Interviewer: The target is a TusA family sulfurtransferase from an Actinomycetota bacterium: MSQSSEAEEVVIDARGLVCPHPVIALAQAANRAEPGSRLVLLADDPVATTDVPAWCRMREAQLLEVDRRPDHWRFVVSTTRPEGR

The starting binder is: GRGRRRGYRRLFRRIFRRSRPLVRRVLRILRELNLENEEVVQEIMRIVYYNLLIEELGLDREEAVEIAREDGGTPEFREEFEEAWEEEQ

Predicted complex (target, then binder):
Amino acid sequence: MSQSSEAEEVVIDARGLVCPHPVIALAQAANRAEPGSRLVLLADDPVATTDVPAWCRMREAQLLEVDRRPDHWRFVVSTTRPEGR
Amino acid sequence: GRGRRRGYRRLFRRIFRRSRPLVRRVLRILRELNLENEEVVQEIMRIVYYNLLIEELGLDREEAVEIAREDGGTPEFREEFEEAWEEEQ
């Protein structure tokens, strides 16, 4: 369908996992990813809706999208700091 | 700027001790995942503190995240988590 973004897109499927596993998986993926990568986290624990934005603020990563689906949440995160262009 | 941290530091220790089961569970998970990356461990410890600030003090998310970001990098914060780690091994 559409092409990948600028650097790399990594999908992290944390559905079925409870806090703090989704944010752990996100942090690990961010540590391994190249700068500027897009990380897509899938989680169904509602705690992720508080943990992921907080992690982005603390890591200085950019939270690009938060999509509510019928049975999970989808977060799109860039490992590049928010706006300085 | 020590005044703002002095108030939260005192409450943190009380809340942290009451939340020891949560802290132990998180540390056990990190151990089971064989996480030796200090950056990841520190990020998770800050998230735990963030959640404690919300649950125990009723702070909103914006307040809690800024406090956890700033205080989570202090020696006092790290000492409390390490003490819990060693006491519970």

Designer: All structures and binding changes here are computed predictions, not laboratory measurements.

Interviewer: What are E to I at position 62 and E to F at position 66 likely to do to binding?

Designer: Likely diminish it. Both binder glutamates form salt bridges with the target's R57, and neither hydrophobic replacement keeps a lasting contact. Losing that charge pairing probably accounts for the drop.

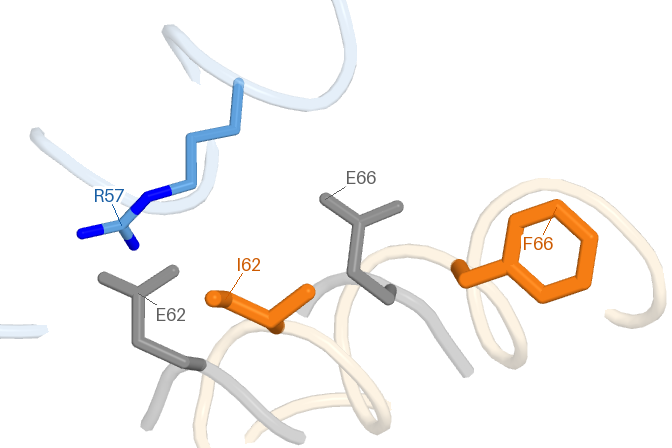
E to I at position 62 and E to F at position 66 near target R57, with old side chains gray, new ones orange and target residues blue. Each close-up shows one of several predicted models, with close polar atoms joined by dashes; a bond that most other predictions lack is treated as absent in the text.

Interviewer: With N to A at position 51, is the binder predicted to be tighter or looser than the baseline?

Designer: Much looser. The asparagine hydrogen bonds to the target's D51, whereas alanine only grazes target C19. The binder shifts, and its L30 and L33 leave target I24, which suggests the hydrogen bond helps hold it in register.

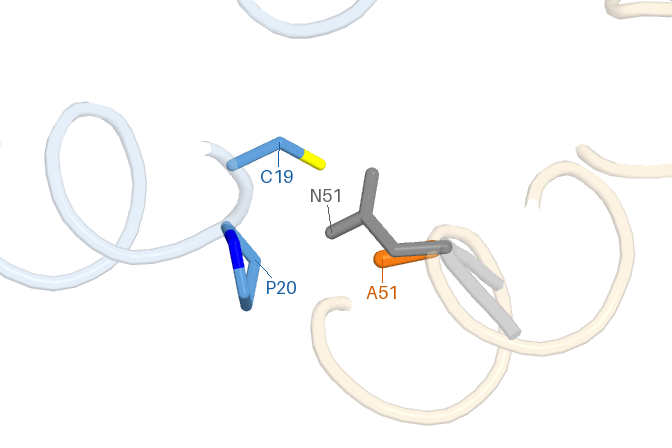
N to A at position 51 near target C19 and P20, with the old binder overlaid on the new pose.

Interviewer: How would V to L at position 40 with R to A at position 46 change the interaction?

Designer: They would be expected to weaken it. Leucine keeps valine's contacts with target A27 and Q28 but loses N31, while alanine hardly reaches target M58, where the arginine rests. Either mutation could be responsible.

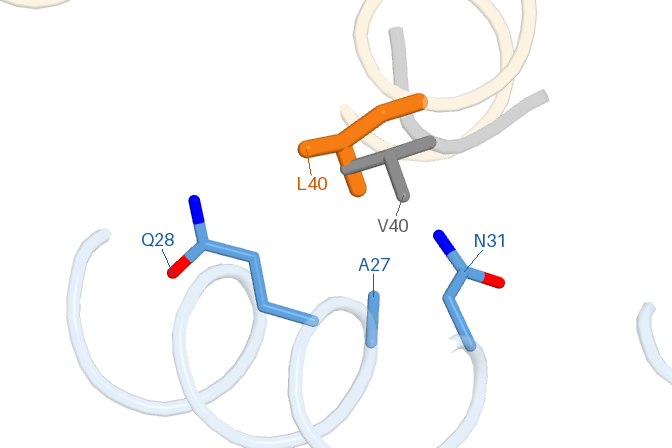
V to L at position 40 beside target A27, Q28 and N31.

Interviewer: Does I to H at position 47 leave the predicted affinity intact?

Designer: No, it drops sharply, and the binder has no reliable placement. The isoleucine nestles against the target's D51, A54, W55 and M58. A polar ring probably fits this largely hydrophobic hollow poorly.

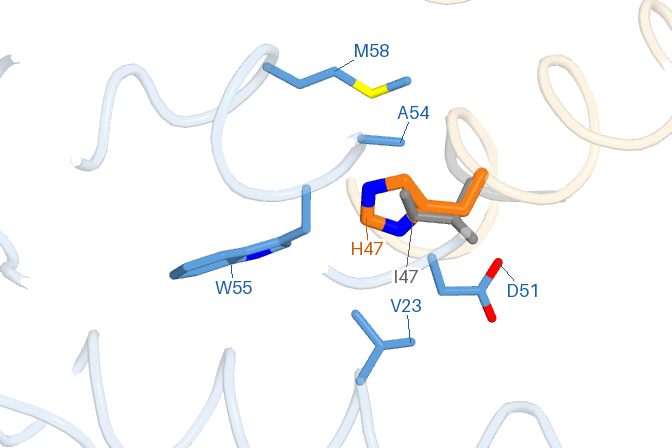
I to H at position 47, overlaid on the earlier pose near target V23, D51, A54, W55 and M58.

Interviewer: What is A to P at position 68 likely to do?

Designer: Likely diminish binding greatly, leaving the docking uncertain. The alanine only brushes target M58, so contacts explain little. It sits in the binder's fifth helix, though, and proline may distort that helix by breaking its backbone hydrogen bonding.

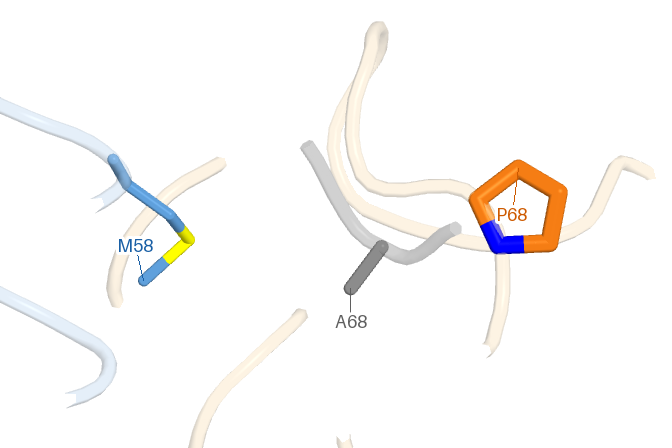
A to P at position 68 near target M58.

Interviewer: Do L to H at position 30 and E to M at position 39 give a tighter or looser binder?

Designer: A far looser one, by prediction. The leucine lies against target I24, and the glutamate just skims target N31. Neither replacement holds a contact, and binder L35 and N37 also let go. I suspect the lost leucine, but this pair cannot establish that.

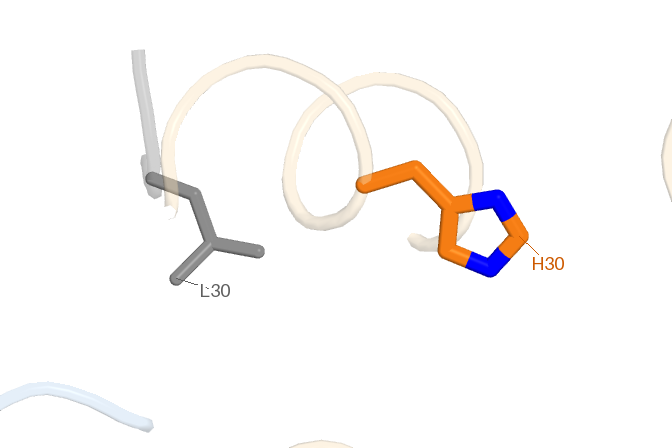
L to H at position 30, with the old binder overlaid on the new pose.

Interviewer: How would I to S at position 29 change the interaction?

Designer: It would probably weaken it. Serine still touches the target's P20 and H21 and even adds a hydrogen bond to H21, but binder L30, L35 and N37 lose their partners. That bond seems a poor trade for isoleucine's hydrophobic bulk.

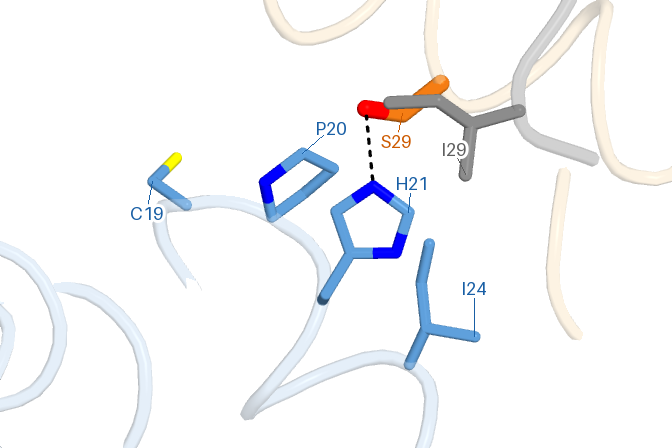
I to S at position 29 beside target C19, P20, H21 and I24.

Interviewer: Does R to L at position 4 leave affinity intact?

Designer: Predicted affinity actually increases. This position is in the binder's first helix, and neither residue makes a lasting contact with the target, so the interface doesn't explain the gain. The mutation joins the baseline.

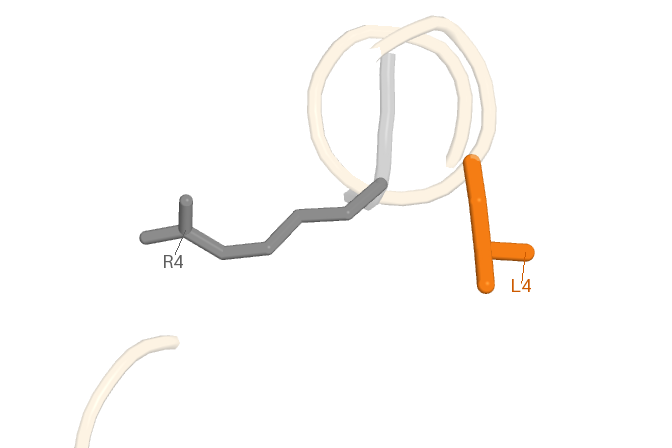
R to L at position 4, with no target residue close enough to show.

Interviewer: What is Y to E at position 50 likely to do?

Designer: Likely diminish binding severely, with no dependable pose. The tyrosine covers the target's T50, A54 and M58. Glutamate removes the ring and brings a negative charge to a mostly nonpolar patch near target D51, and either could hurt.

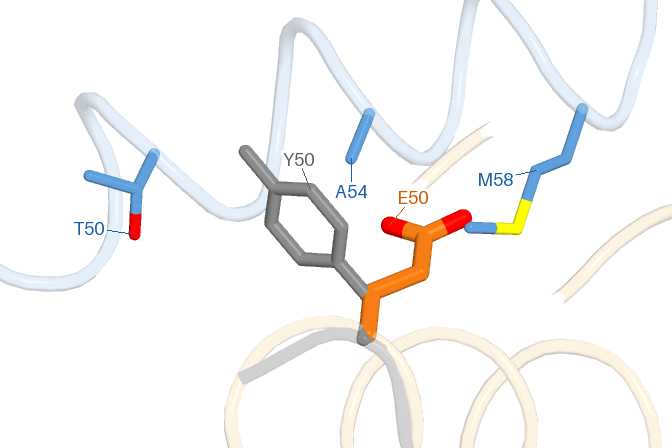
Y to E at position 50, overlaid on the earlier pose near target T50, A54 and M58.

Interviewer: Is the variant with L to E at position 30 tighter or looser than the baseline?

Designer: Much looser in the prediction. Glutamate gives up leucine's contact with target I24, and the binder shifts, bringing its R61 near the like-charged target R57. With this mutation tested alone, the leucine's hydrophobic fit does look important.

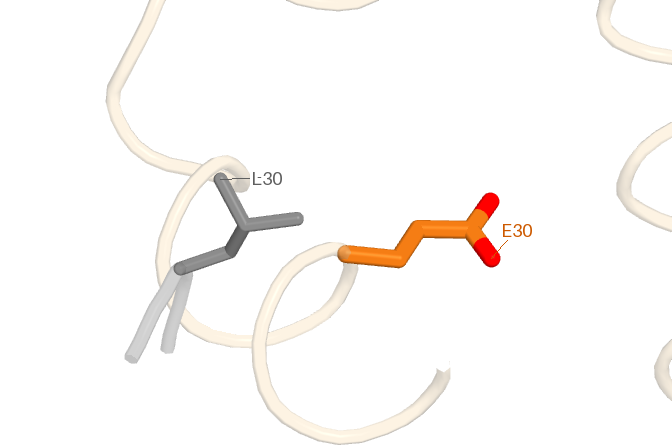
L to E at position 30, with the old binder overlaid on the new pose.

Interviewer: How would E to M at position 66 change the interaction?

Designer: It would weaken it greatly, according to the prediction. The salt bridge to target R57 disappears, and neutral methionine finds no steady partner. This supports a role for the negative charge, although the contacts don't explain why the earlier double mutation costs less.

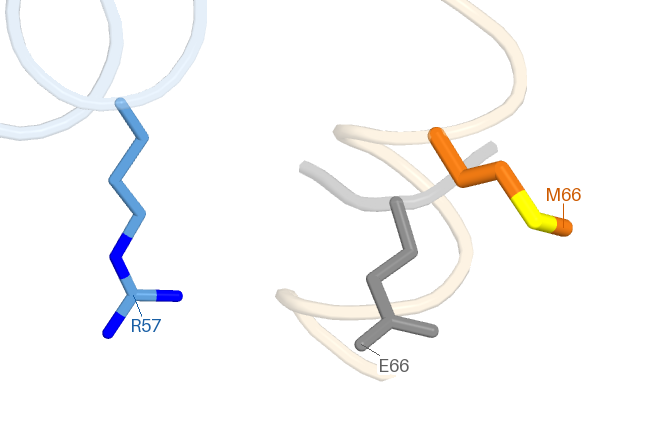
E to M at position 66 near target R57.

Interviewer: Do L to I at position 35 and R to A at position 69 leave affinity intact?

Designer: It actually rises in the prediction, and both enter the baseline. Isoleucine, in a binder loop, keeps leucine's contact with target Q28, and alanine keeps arginine's with target M58. Removing a positive charge near target R57 might help, but neither mutation can be credited alone.

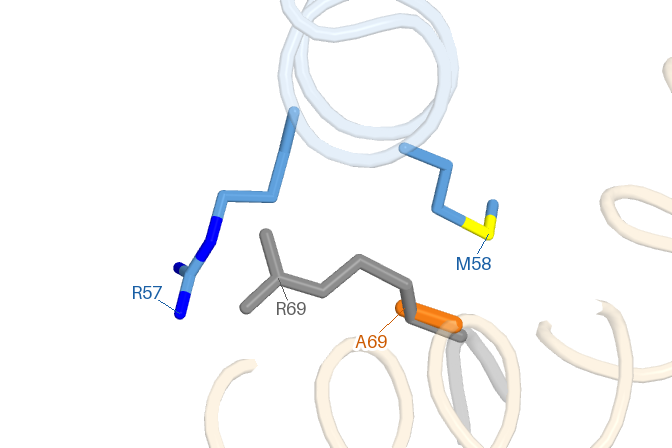
R to A at position 69 beside target R57 and M58.

Interviewer: What are L to F at position 30 and N to D at position 37 likely to do?

Designer: Likely diminish binding a great deal. Aspartate turns a glancing contact with target N31 into a hydrogen bond, but phenylalanine loses target I24, and binder I35 leaves target Q28. Position 30 may need leucine's shape as well as its hydrophobicity, though the aspartate could share the blame.

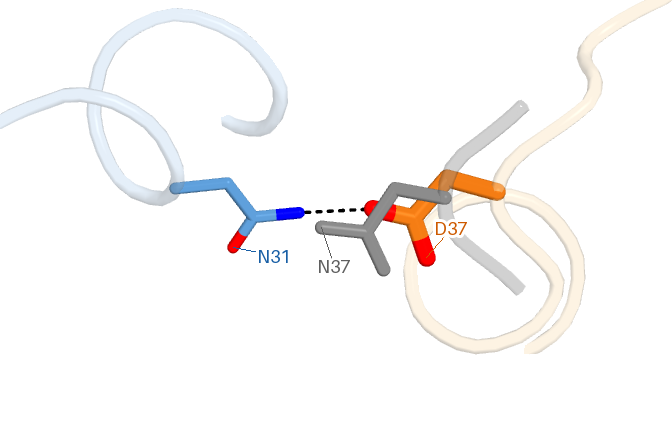
N to D at position 37 beside target N31.

Interviewer: With I to T at position 44 and A to G at position 69, is the binder tighter or looser?

Designer: Neither; predicted affinity roughly matches the baseline, which stays. Threonine keeps target I24 but loses V23, and glycine scarcely meets target M58. Binder E62 regains a salt bridge to target R57, which may compensate.

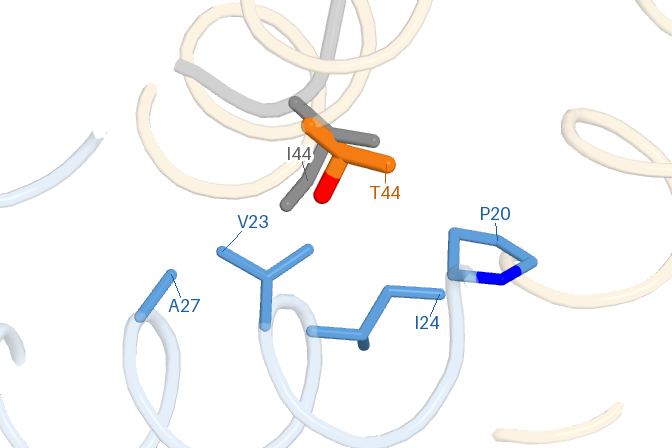
I to T at position 44 beside target P20, V23, I24 and A27.

Interviewer: How would R to A at position 6 with G to K at position 73 change the interaction?

Designer: They would be expected to strengthen it, and both are carried forward. Position 6 has no stable target contact before or after, while lysine, unlike glycine, just reaches target E60. Charge attraction or a steadier fifth helix could contribute, but such slight contact settles little.

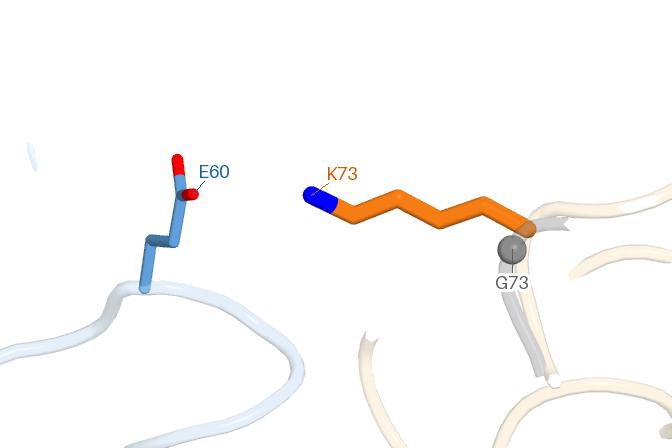
G to K at position 73 near target E60.

Interviewer: Do E to D at position 43 and V to A at position 65 leave affinity intact?

Designer: No, predicted affinity falls steeply. The shorter aspartate keeps the hydrogen bond to target W55 and the salt bridge to target R59, but loses the bond to target N31. Valine spans the target's A54, R57 and M58, whereas alanine holds only R57. Both losses may count.

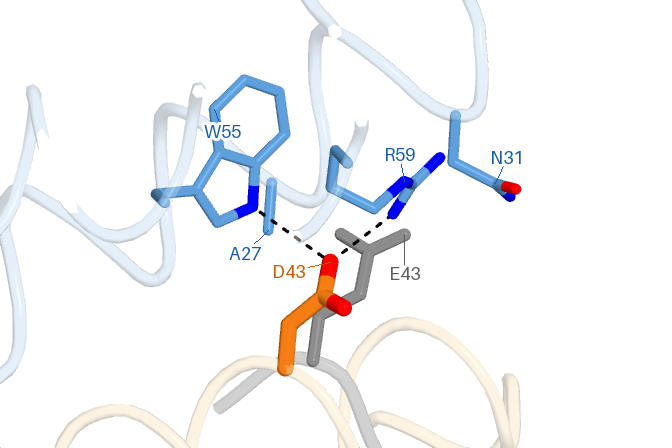
E to D at position 43 among target A27, N31, W55 and R59.

Interviewer: What is I to V at position 44 likely to do?

Designer: Likely very little, so the baseline keeps isoleucine. Like threonine, valine retains target I24 and loses V23. Binder I47 picks up that contact, which may be why a smaller branched residue suffices.

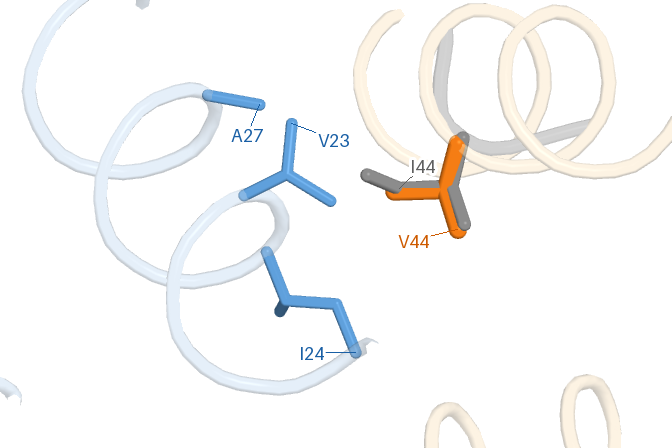
I to V at position 44 beside target V23, I24 and A27.

Interviewer: Is the variant with Y to H at position 50 tighter or looser than the baseline?

Designer: Neither; predicted affinity is about the same, and tyrosine stays. Histidine rests on target A54 just as tyrosine does. Set against the glutamate result, this suggests that a flat, largely uncharged ring suits the spot.

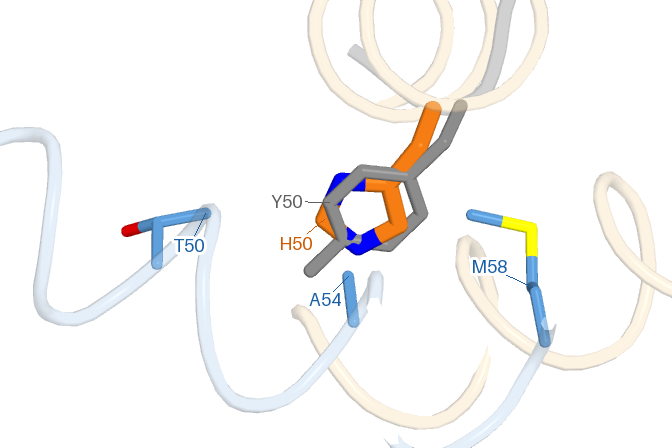
Y to H at position 50 beside target T50, A54 and M58.

Interviewer: How would N to D at position 37 with V to A at position 65 change the interaction?

Designer: They would likely weaken it greatly. Aspartate again hydrogen bonds to target N31, but binder E43 loses its own bond there. Alanine gives up target A54 and only grazes R57 and M58. Each mutation appears in another step with a large predicted loss, but never alone, so I can't separate their effects.

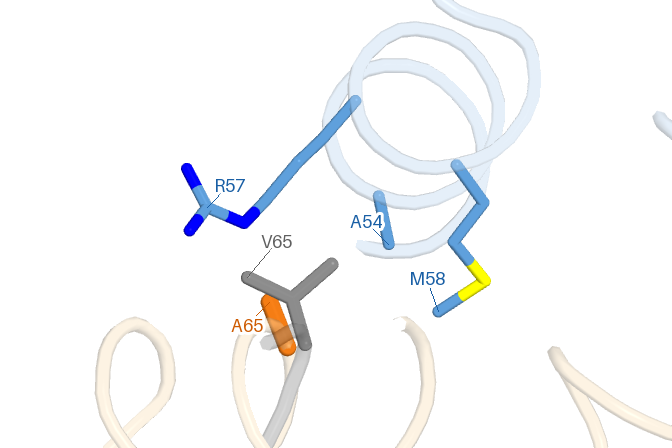
V to A at position 65 beside target A54, R57 and M58.

Interviewer: Which design comes out best overall?

Designer: The one combining R to L at position 4, R to A at position 6, L to I at position 35, R to A at position 69 and G to K at position 73. It is predicted to bind far better than the start, with a confidently modelled interface.

Its sequence is: GRGLRAGYRRLFRRIFRRSRPLVRRVLRILRELNIENEEVVQEIMRIVYYNLLIEELGLDREEAVEIAAEDGKTPEFREEFEEAWEEEQ

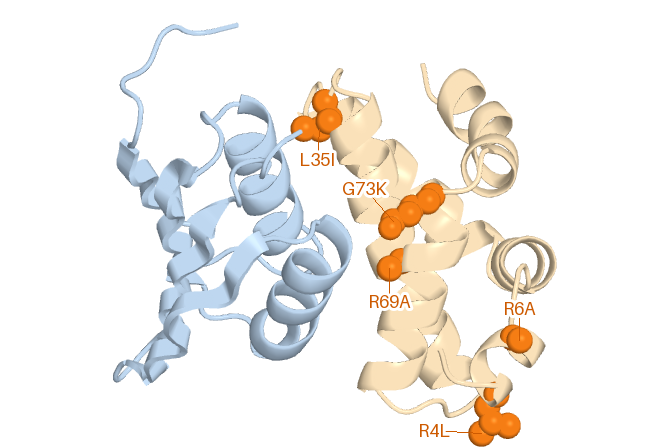
The final complex, with the target pale blue, the binder pale orange and side chains that differ from the start as orange spheres.

Interviewer: What does this target want from a binder?

Designer: The predictions favor hydrophobic cover on two stretches of the target. Along target P20 to N31, that comes from the binder's I29, L30, L33, I35, V40 and I44, with leucine preferred at 30 and room for a smaller branched residue at 44. Around target A54, W55 and M58, they favor isoleucine at binder position 47, a ring at 50 and probably valine at 65, while alanine is enough at 69.

They also favor keeping specific polar partners: binder N51 for target D51, binder E66 for target R57 and probably binder E43 for target N31, W55 and R59. They argue against polar replacements at binder positions 29, 30 and 47, glutamate at 50, loss of the charge at 66 and proline at 68. A new hydrogen bond is not enough for a predicted gain when the surrounding hydrophobic contacts are lost.